Client: The target is small ribosomal subunit protein uS8 from Rhodopseudomonas palustris: MSTHDPISDLITRIRNAQMRSKSKVSTPGSRMRASVLEVLKSEGYIRGYASVEHPSGRSELEIELKYFDGEPVIREIERVSRPGRRVYASVKNLPRVNNGLGISVLSTPKGIMADHDARDANVGGEVLFTVF

The starting binder is an antibody Fv: VH: QITLKESGPTLVKPTQTLTLTCTFSGFSLTDKRMIASWIRQPPGKALEWLALITYSDDTANNPSLKSRLTVTKDTSKNQVVLTMTNMDPVDTATYYCARIGPFLVFLYWGQGTLVTVSS VL: DIQMTQSPSSLSTSVGDRVTITCRASQGIKRLLAWYQQKPGKAPKLLIYEASSLRSGVASRFSGSGSGTDFTFTISSLQPEDVATYFCQQSSKGTFTFGQGTKLEIK

Co-folded model of the target and the binder:
């Protein structure tokens, strides 16, 4: 449902659905959530997502989760920046997750992107969450 | 189906630099979850991880071998290259390339190439 | 650095017997532990990942258990084709370490 931290809500929905081996999970529709899901898709952590509009006019994003041999591909997904305590990183200080084996997802002036894309674009931003 | 093949010299003299190439077939080095790795196994001994490189050119080397190792990739040739400097007879081993899969396991392996280091 | 100590170093037993191999990590690795089979002249083959998850296509007589520092690999009923060396592998904290291996033979 609606929360003060829509990114934490999204992360929790994904984690809970994977723990139950669900093929799909829904989240409220928003441009920010869609941008986050696009990064997860392009980085290979989910199979995809689609916008679903209900008769009420309510918009949802339906996420197709990704598994290997029945185990979720996303091993860990953790919130970093929070509404009560924002976390920012410059290009020079972008953290590496497990020696580059995971990613940080950032909100930058050029959009929401993975840490390696932020380095290529020479931008820093708010560190939203990490994925491994 | 993914396959990997190691190529390079099978005999190297002490102090020389070893260069090994791994050619991937059935998969692209530009895939977002691609992680390539080198592992070696001295005859009759345990496997030893050497290095890795990701699709985004992040690398990590086994700390015990420090700066002796360099891993690069050429995505146009679908190849990963290991360079190991200052070879010594103790470095005699079968060298494998592998693809690291989900859960950080070595999911696909090449057949390996034996590199002997001797005068 | 995380050390992996595997035991026994070799084991000889009969077809149909239960085989147990253990692996201990020098520090906690949660469930980031895999088991491989390696036959002479061949590359290792992944059997089990995440301590207990069986890779697709691997026979159900193979199983794994454990978490933290102590891990166990089991063959419930040994078959002739299971003659091989078995290795554990940890992947905690961005490094990779293998156990020294257990040679399994049939009497």
């Amino acid at each position: 449902m609606s929360t003060h931290d829509p990114i934490s809500d999204l992360i929790t929905r994904i984690r809970n659905a994977q723990m139950r081996s669900k093929s799909k999970v829904s989240t409220p529709g928003s441009r920010m959530r869609a941008s986050v899901l696009e990064v997860l898709k392009s980085e290979g952590y989910i199979r995809g997502y689609a916008s679903v509009e209900h008769p009420s006019g309510r918009s949802e994003l339906e996420i197709e989760l990704k598994y290997f041999d029945g185990e979720p591909v996303i091993r860990e997904i953790e919130r970093v920046s929070r509404p009560g305590r924002r976390v920012y990183a410059s290009v020079k200080n972008l953290p590496r997750v497990n020696n580059g084996l995971g990613i940080s997802v950032l909100s930058t002036p050029k959009g929401i992107m993975a840490d390696h894309d932020a380095r290529d674009a020479n931008v820093g931003g708010e560190v939203l969450f990490t994925v491994f | 189906q993914i396959t990997l093949k190691e190529s390079g010299p099978t005999l190297v003299k002490p102090t020389q630099t070893l260069t090994l190439t791994c050619t991937f077939s059935g998969f692209s080095l530009t895939d977002k979850r691609m992680i390539a790795s080198w592992i070696r196994q001295p005859p009759g001994k345990a496997l030893e991880w050497l290095a890795l490189i990701t699709y985004s050119d992040d690398t990590a080397n086994n700390p015990s071998l420090k700066s002796r190792l360099t891993v690069t990739k050429d995505t146009s040739k679908n190849q990963v290259v290991l360079t190991m400097t200052n070879m010594d007879p103790v470095d005699t081993a079968t060298y494998y390339c592998a693809r690291i899969g989900p859960f950080l396991v070595f999911l696909y392996w090449g057949q390996g190439t034996l590199v002997t280091v001797s005068s | 650095d995380i050390q992996m100590t595997q035991s026994p170093s070799s084991l000889s037993t009969s077809v149909g017997d239960r085989v147990t191999i253990t692996c201990r990590a020098s520090q906690g690795i949660k469930r980031l532990l895999a088991w491989y089979q390696q036959k002479p002249g061949k590359a290792p083959k992944l059997l089990i990942y995440e301590a207990s998850s069986l890779r697709s296509g691997v026979a159900s007589r193979f199983s794994g258990s454990g978490s933290g520092t102590d891990f166990t690999f089991t063959i419930s009923s040994l078959q002739p084709e299971d003659v091989a060396t078995y290795f554990c592998q940890q992947s905690s904290k961005g490094t990779f370490t293998f156990g020294q291996g257990t040679k399994l033979e049939i009497k």

Where do they meet?

Consultant: All structures and binding effects here are predicted, not measured. HC and LC mark the binder's heavy and light chains, each numbered sequentially, and residues without a chain label are the target's.

CDR-H3 lies against the target's Phe68, Arg75, Leu101 and Phe132. The other heavy-chain loops reach Glu43, Arg96 and His116, while the light chain faces the acidic Asp69, Glu71 and Glu76. Each mutant is compared with the parent, meaning the best design so far.

Client: HC Tyr55 hydrogen-bonds to Glu43 and His116, and HC Phe103 rests against Phe68, Glu71 and Arg75. What about HC Tyr55His with HC Phe103Leu?

Consultant: The score is about level, so the parent stays. HC His55 touches His116 but loses both hydrogen bonds. HC Leu103 keeps the same neighbours and makes a backbone hydrogen bond to Arg75. The edits could be individually neutral or could offset each other.

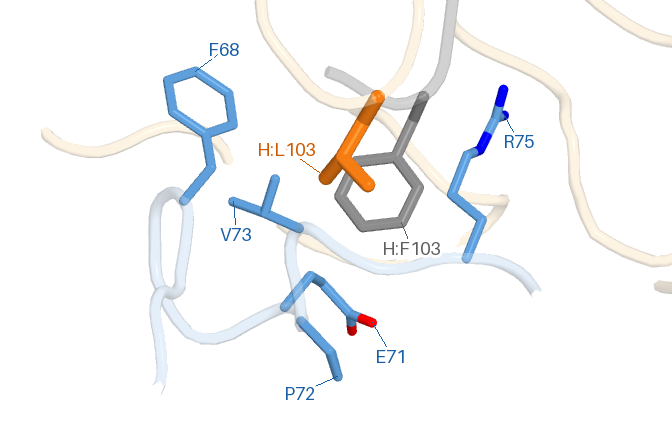
HC Phe103Leu near Phe68, Glu71 and Arg75, with the old side chain gray, the new one orange and target residues blue. Here and below, any dashes link polar atoms that lie close in one sampled model; only those that persist from model to model count as bonds in the text.

Client: LC Leu32, in CDR-L1, only grazes Arg75. How does LC Leu32Tyr fare?

Consultant: It is expected to help, and this mutant becomes the parent. The tyrosine lies against Arg75, Glu76 and Phe132 and hydrogen-bonds to Glu76. A longer ring with a polar tip probably reaches strand residues that leucine cannot.

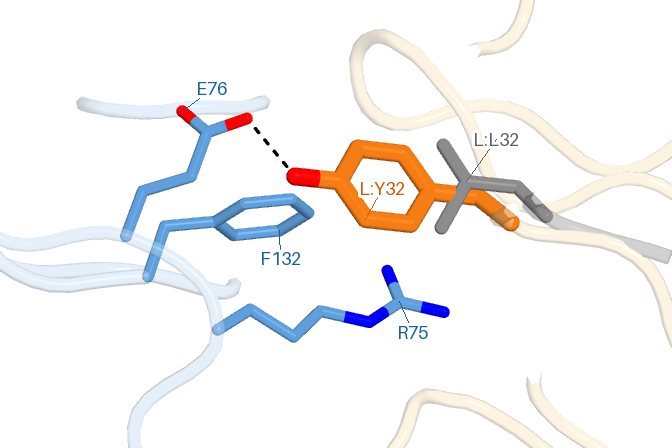
LC Leu32Tyr beside target Arg75, Glu76 and Phe132.

Client: LC Ser56 and LC Gly94 make backbone hydrogen bonds to Asp69 and Asn99, respectively. What happens with LC Ser56Gly plus LC Gly94Arg?

Consultant: That mutant is inferior by the score. It has no reliable predicted placement, so contacts cannot explain why. Glycine might loosen CDR-L2, or arginine might crowd CDR-L3, but neither edit is isolated.

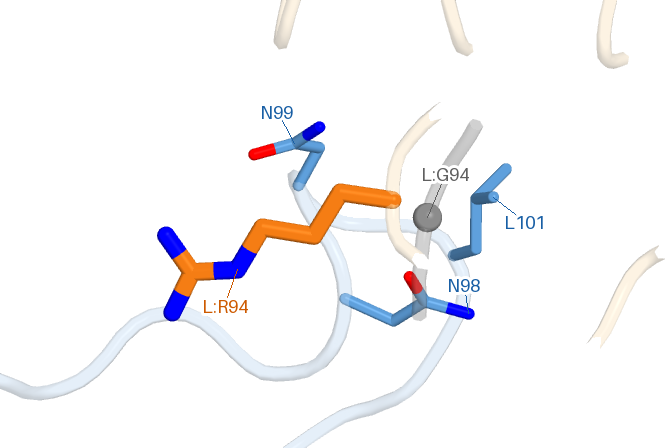
LC Gly94Arg near target Asn98, Asn99 and Leu101.

Client: In CDR-L2, LC Ser53 touches Glu71 and hydrogen-bonds to it. And LC Ser53Thr?

Consultant: Little changes in the score, and the parent is kept. Threonine makes the same contacts with Glu71, presumably because it offers a hydroxyl at the same reach.

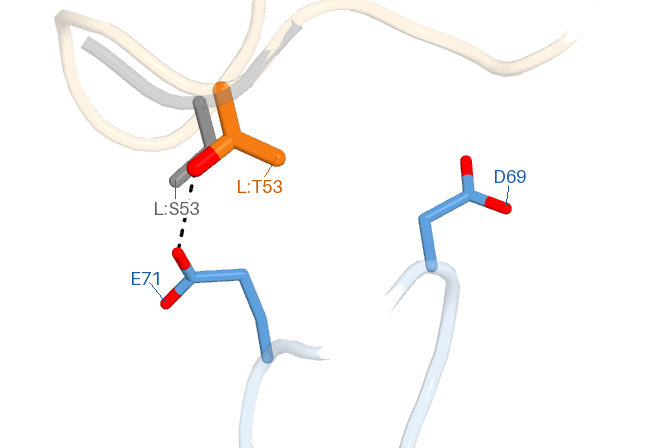
LC Ser53Thr with target Asp69 and Glu71.

Client: What about LC Ser56Thr, where the serine's backbone bonds to Asp69?

Consultant: It is expected to make no real difference. The backbone bond survives and threonine adds another hydrogen bond to Asp69, which may be worth little in competition with water.

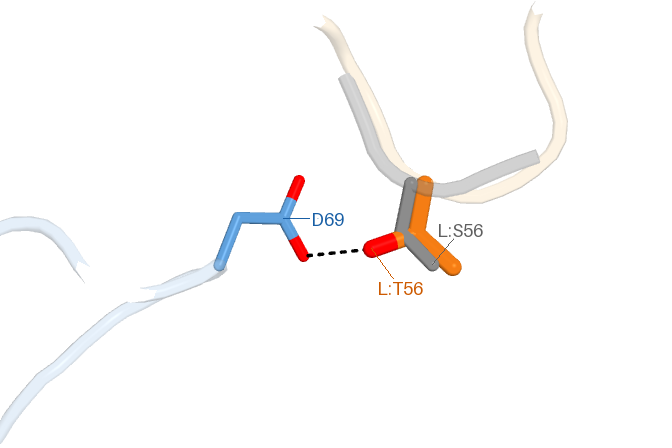
LC Ser56Thr next to target Asp69.

Client: LC Tyr32 contacts Arg75, Glu76 and Phe132, and LC Ser91 in CDR-L3 hydrogen-bonds to Arg75. Suppose we combine LC Tyr32His and LC Ser91Trp?

Consultant: The pair is expected to hurt badly, and no trustworthy bound structure emerges. Histidine may fall short of Glu76, and tryptophan may overfill the space by Arg75, though the blame cannot be divided.

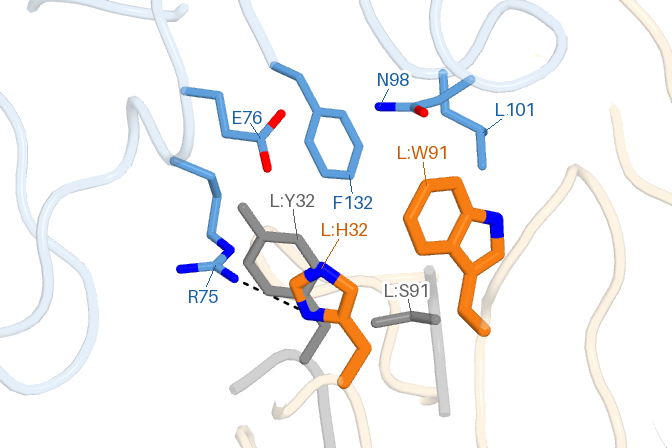
LC Tyr32His and LC Ser91Trp among target Arg75, Glu76, Leu101 and Phe132.

Client: Returning to HC Tyr55 in CDR-H2, with its bonds to Glu43 and His116, what does HC Tyr55Glu do?

Consultant: It roughly ties with the parent, which stays. The glutamate finds no lasting partner on the target. That suggests the tyrosine's contacts contribute less than their appearance implies.

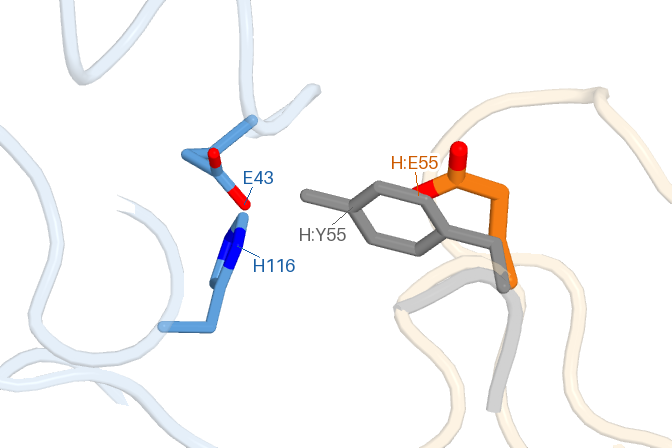
HC Tyr55Glu with target Glu43 and His116.

Client: HC Asp58 forms a salt bridge with Arg96 and touches Gly100. HC Phe103 now meets Phe68, Glu71, Pro72, Val73 and Arg75. How about HC Asp58Ser with HC Phe103Leu?

Consultant: By the score, this mutant is far inferior. Its position on the target is too uncertain to read contacts from. Giving up a salt bridge while shrinking a central side chain may be more than this parent tolerates.

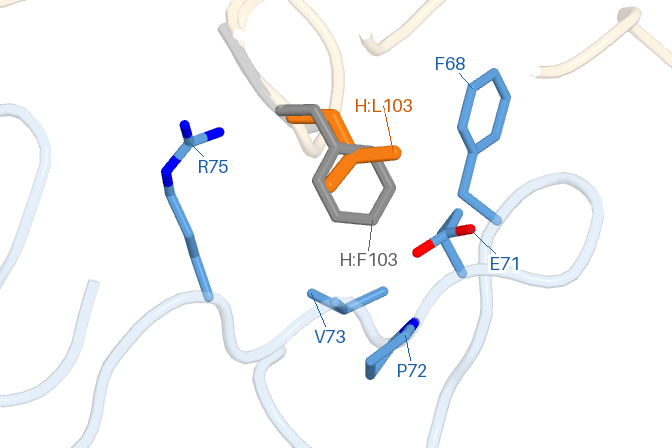
HC Phe103Leu amid target Phe68, Glu71, Pro72, Val73 and Arg75.

Client: In CDR-H3, HC Pro102 touches Phe68, and HC Leu104 sits against Arg75, Leu101 and Phe132. What of HC Pro102Glu together with HC Leu104Phe?

Consultant: Together they are expected to help greatly, and both enter the parent. HC Glu102 reaches Val73 as well as Phe68. HC Phe104 keeps leucine's partners, and its broader ring may fill the space between them more fully. This comparison cannot apportion the gain.

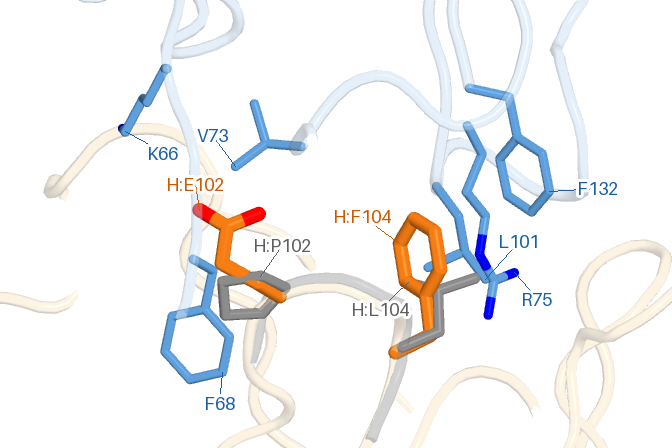
HC Pro102Glu and HC Leu104Phe with target Phe68, Val73, Arg75, Leu101 and Phe132.

Client: Between those positions, HC Phe103 contacts Phe68, Glu71, Pro72 and Val73, with a backbone bond to Arg75. What does HC Phe103Leu do alone?

Consultant: It is far superior by the score and is carried forward. Leucine gives up Pro72 but settles against Arg75, keeping the backbone bond. Next door, HC Glu102 gains a salt bridge with Lys66, and LC Tyr49 and LC Arg55 add contacts with Asp69.

The smaller side chain may let the remodelled loop seat better. The same edit appears earlier in a level mutant and a far inferior one, so its value seems to depend on its neighbours or on the accompanying edits.

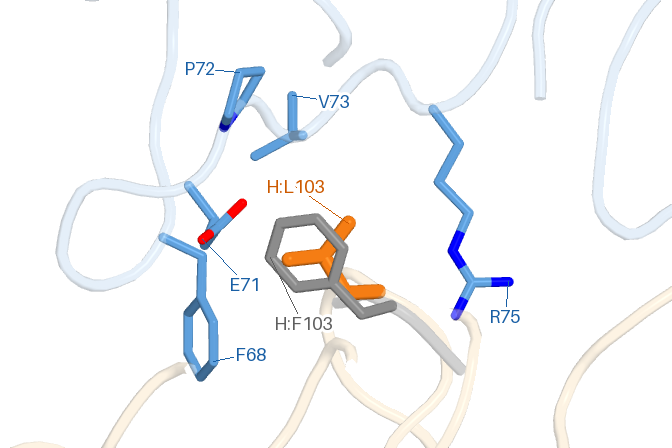
HC Phe103Leu against target Phe68, Glu71, Val73 and Arg75.

Client: LC Ser56 still has its backbone bond to Asp69. What is predicted for LC Ser56Glu?

Consultant: Essentially no change, so serine stays. Glutamate keeps that bond and touches Asp69, but brings like charges together. The added contact may offset the repulsion, or both may matter little.

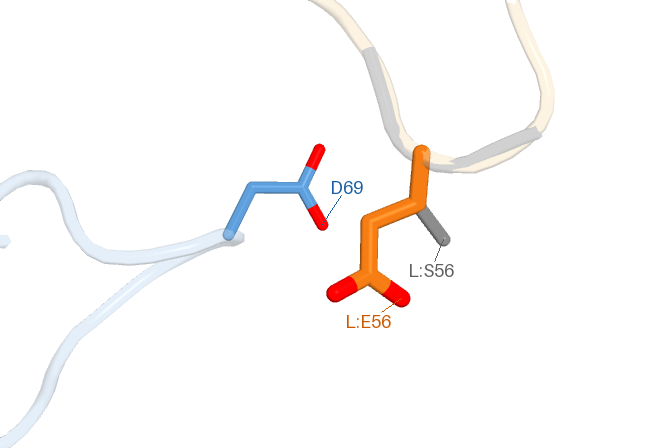
LC Ser56Glu beside target Asp69.

Client: HC Arg33, in CDR-H1, runs along Glu43, Gly44 and Tyr45 and hydrogen-bonds to Tyr45. How does HC Arg33Tyr compare?

Consultant: This edit is expected to hurt. The ring still meets Glu43 and Gly44 but loses Tyr45 entirely. Arginine's flexible reach and hydrogen-bonding tip probably suit this target loop better.

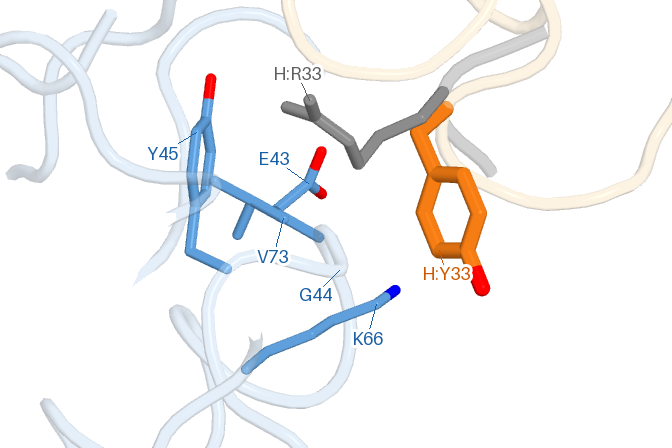
HC Arg33Tyr near target Glu43, Gly44 and Tyr45.

Client: HC Glu102 pairs with Lys66 and touches Phe68 and Val73. What if HC Glu102Pro restores the starting residue?

Consultant: The score ranks it inferior to the parent. Proline retains only Phe68, losing Val73 and the salt bridge. This isolates a contribution from glutamate in the present loop, plausibly through those contacts.

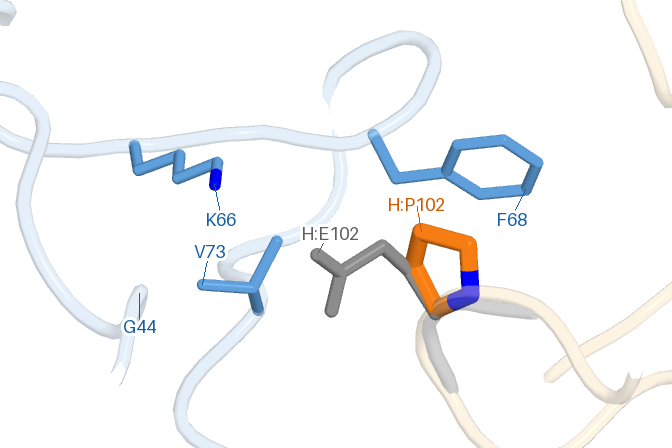
HC Glu102Pro with target Lys66, Phe68 and Val73.

Client: HC Asp58 lies against Arg96 and Gly100, salt-bridged to the arginine. And HC Asp58Ser by itself?

Consultant: It comes out about even and is not adopted. Serine hydrogen-bonds to Arg96, which may substitute for the salt bridge. The charge looks dispensable in this parent, so the earlier setback with HC Phe103Leu cannot simply be pinned on its loss.

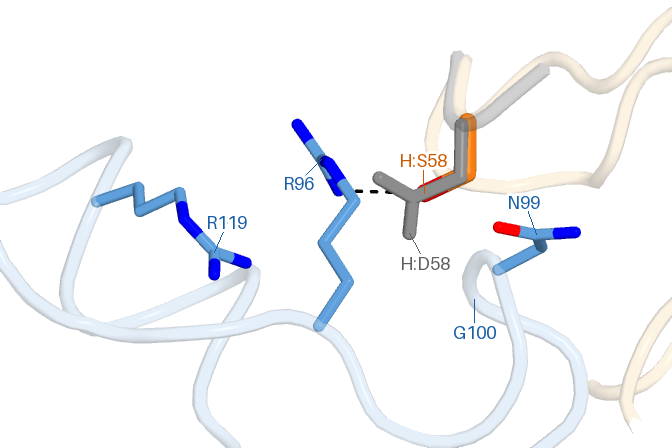
HC Asp58Ser near target Arg96, Asn99 and Gly100.

Client: HC Tyr55 bonds to Glu43 and His116, while LC Ser91 holds Arg75 through backbone and side chain. What follows from HC Tyr55Pro plus LC Ser91Tyr?

Consultant: A far inferior score. HC Pro55 has no stable target contact, LC Tyr91 merely brushes Arg75, and LC Arg55 no longer rests on Phe68 and Asp69. Because HC Tyr55Glu sheds its contacts at little cost, bulk at LC position 91 is a reasonable suspect, consistent with the tryptophan mutant. However, proline could also distort CDR-H2.

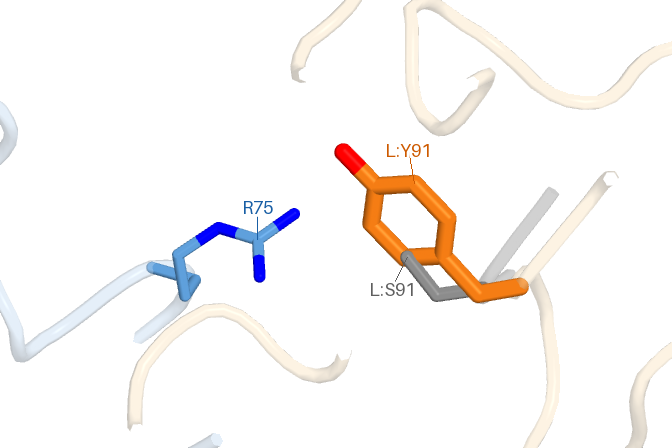
LC Ser91Tyr beside target Arg75.

Client: How about LC Ser56Lys, at the backbone contact with Asp69?

Consultant: It is expected neither to help nor to hurt. The backbone bond persists, and lysine forms no salt bridge. With serine, threonine, glutamate and lysine faring alike, this position seems to work mainly through its backbone.

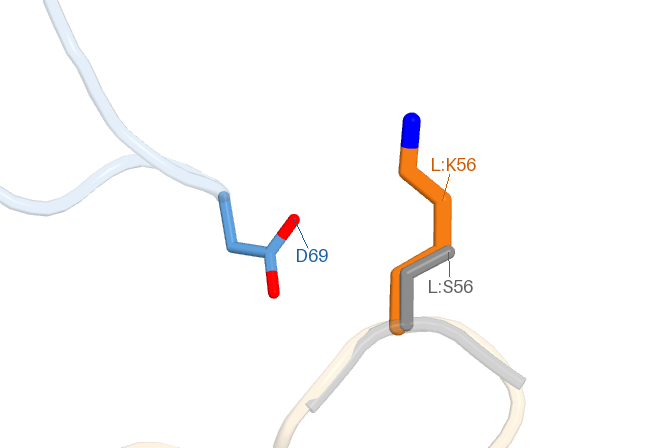
LC Ser56Lys next to target Asp69.

Client: And LC Ser53Tyr, where serine touches and hydrogen-bonds to Glu71?

Consultant: That one is inferior by the score. Tyrosine keeps both interactions, so the contacts do not explain the drop. Since threonine is tolerated, the ring's size may be the problem.

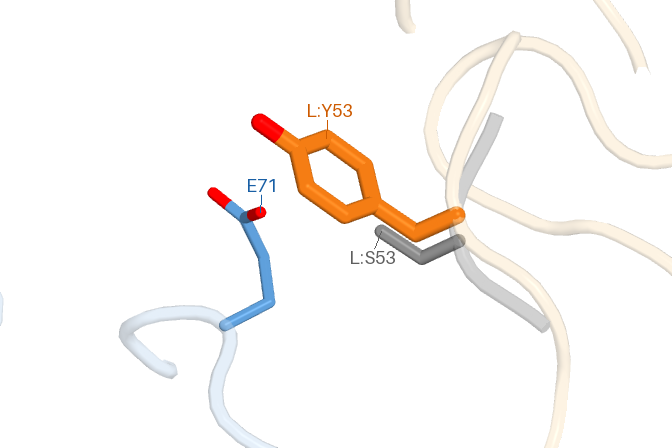
LC Ser53Tyr with target Glu71.

Client: Which design ranks highest overall?

Consultant: The one carrying LC Leu32Tyr, HC Pro102Glu, HC Phe103Leu and HC Leu104Phe. It is far superior to the start by the score, and its interface is confidently predicted. Its sequence is: VH: QITLKESGPTLVKPTQTLTLTCTFSGFSLTDKRMIASWIRQPPGKALEWLALITYSDDTANNPSLKSRLTVTKDTSKNQVVLTMTNMDPVDTATYYCARIGELFVFLYWGQGTLVTVSS VL: DIQMTQSPSSLSTSVGDRVTITCRASQGIKRYLAWYQQKPGKAPKLLIYEASSLRSGVASRFSGSGSGTDFTFTISSLQPEDVATYFCQQSSKGTFTFGQGTKLEIK

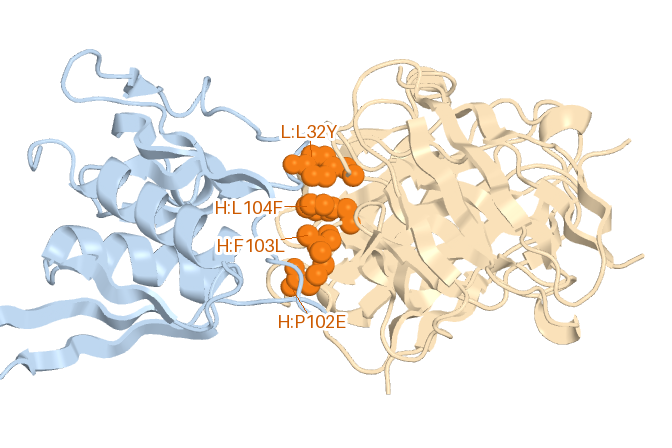
The whole final complex, with the target pale blue, the binder pale orange and side chains that differ from the start as orange spheres.

Client: So what does this target want from a binder?

Consultant: The predictions favor a CDR-H3 with glutamate at HC 102 facing Lys66, leucine at HC 103 against Phe68, Val73 and Arg75, and phenylalanine at HC 104 by Leu101 and Phe132. Treat these as a set, since the leucine's benefit appears only in that setting and the phenylalanine's is never isolated.

Around that core, they favor tyrosine at LC 32 for Glu76, arginine at HC 33 for Tyr45, and a small hydroxyl side chain at LC 53 for Glu71. There is latitude at LC 56, and room for glutamate at HC 55 or serine at HC 58.

They argue against tyrosine at HC 33 or LC 53 and against proline at HC 102. On the weaker evidence of paired edits, they also discourage large rings at LC 91, histidine at LC 32, proline at HC 55, and glycine at LC 56 combined with arginine at LC 94.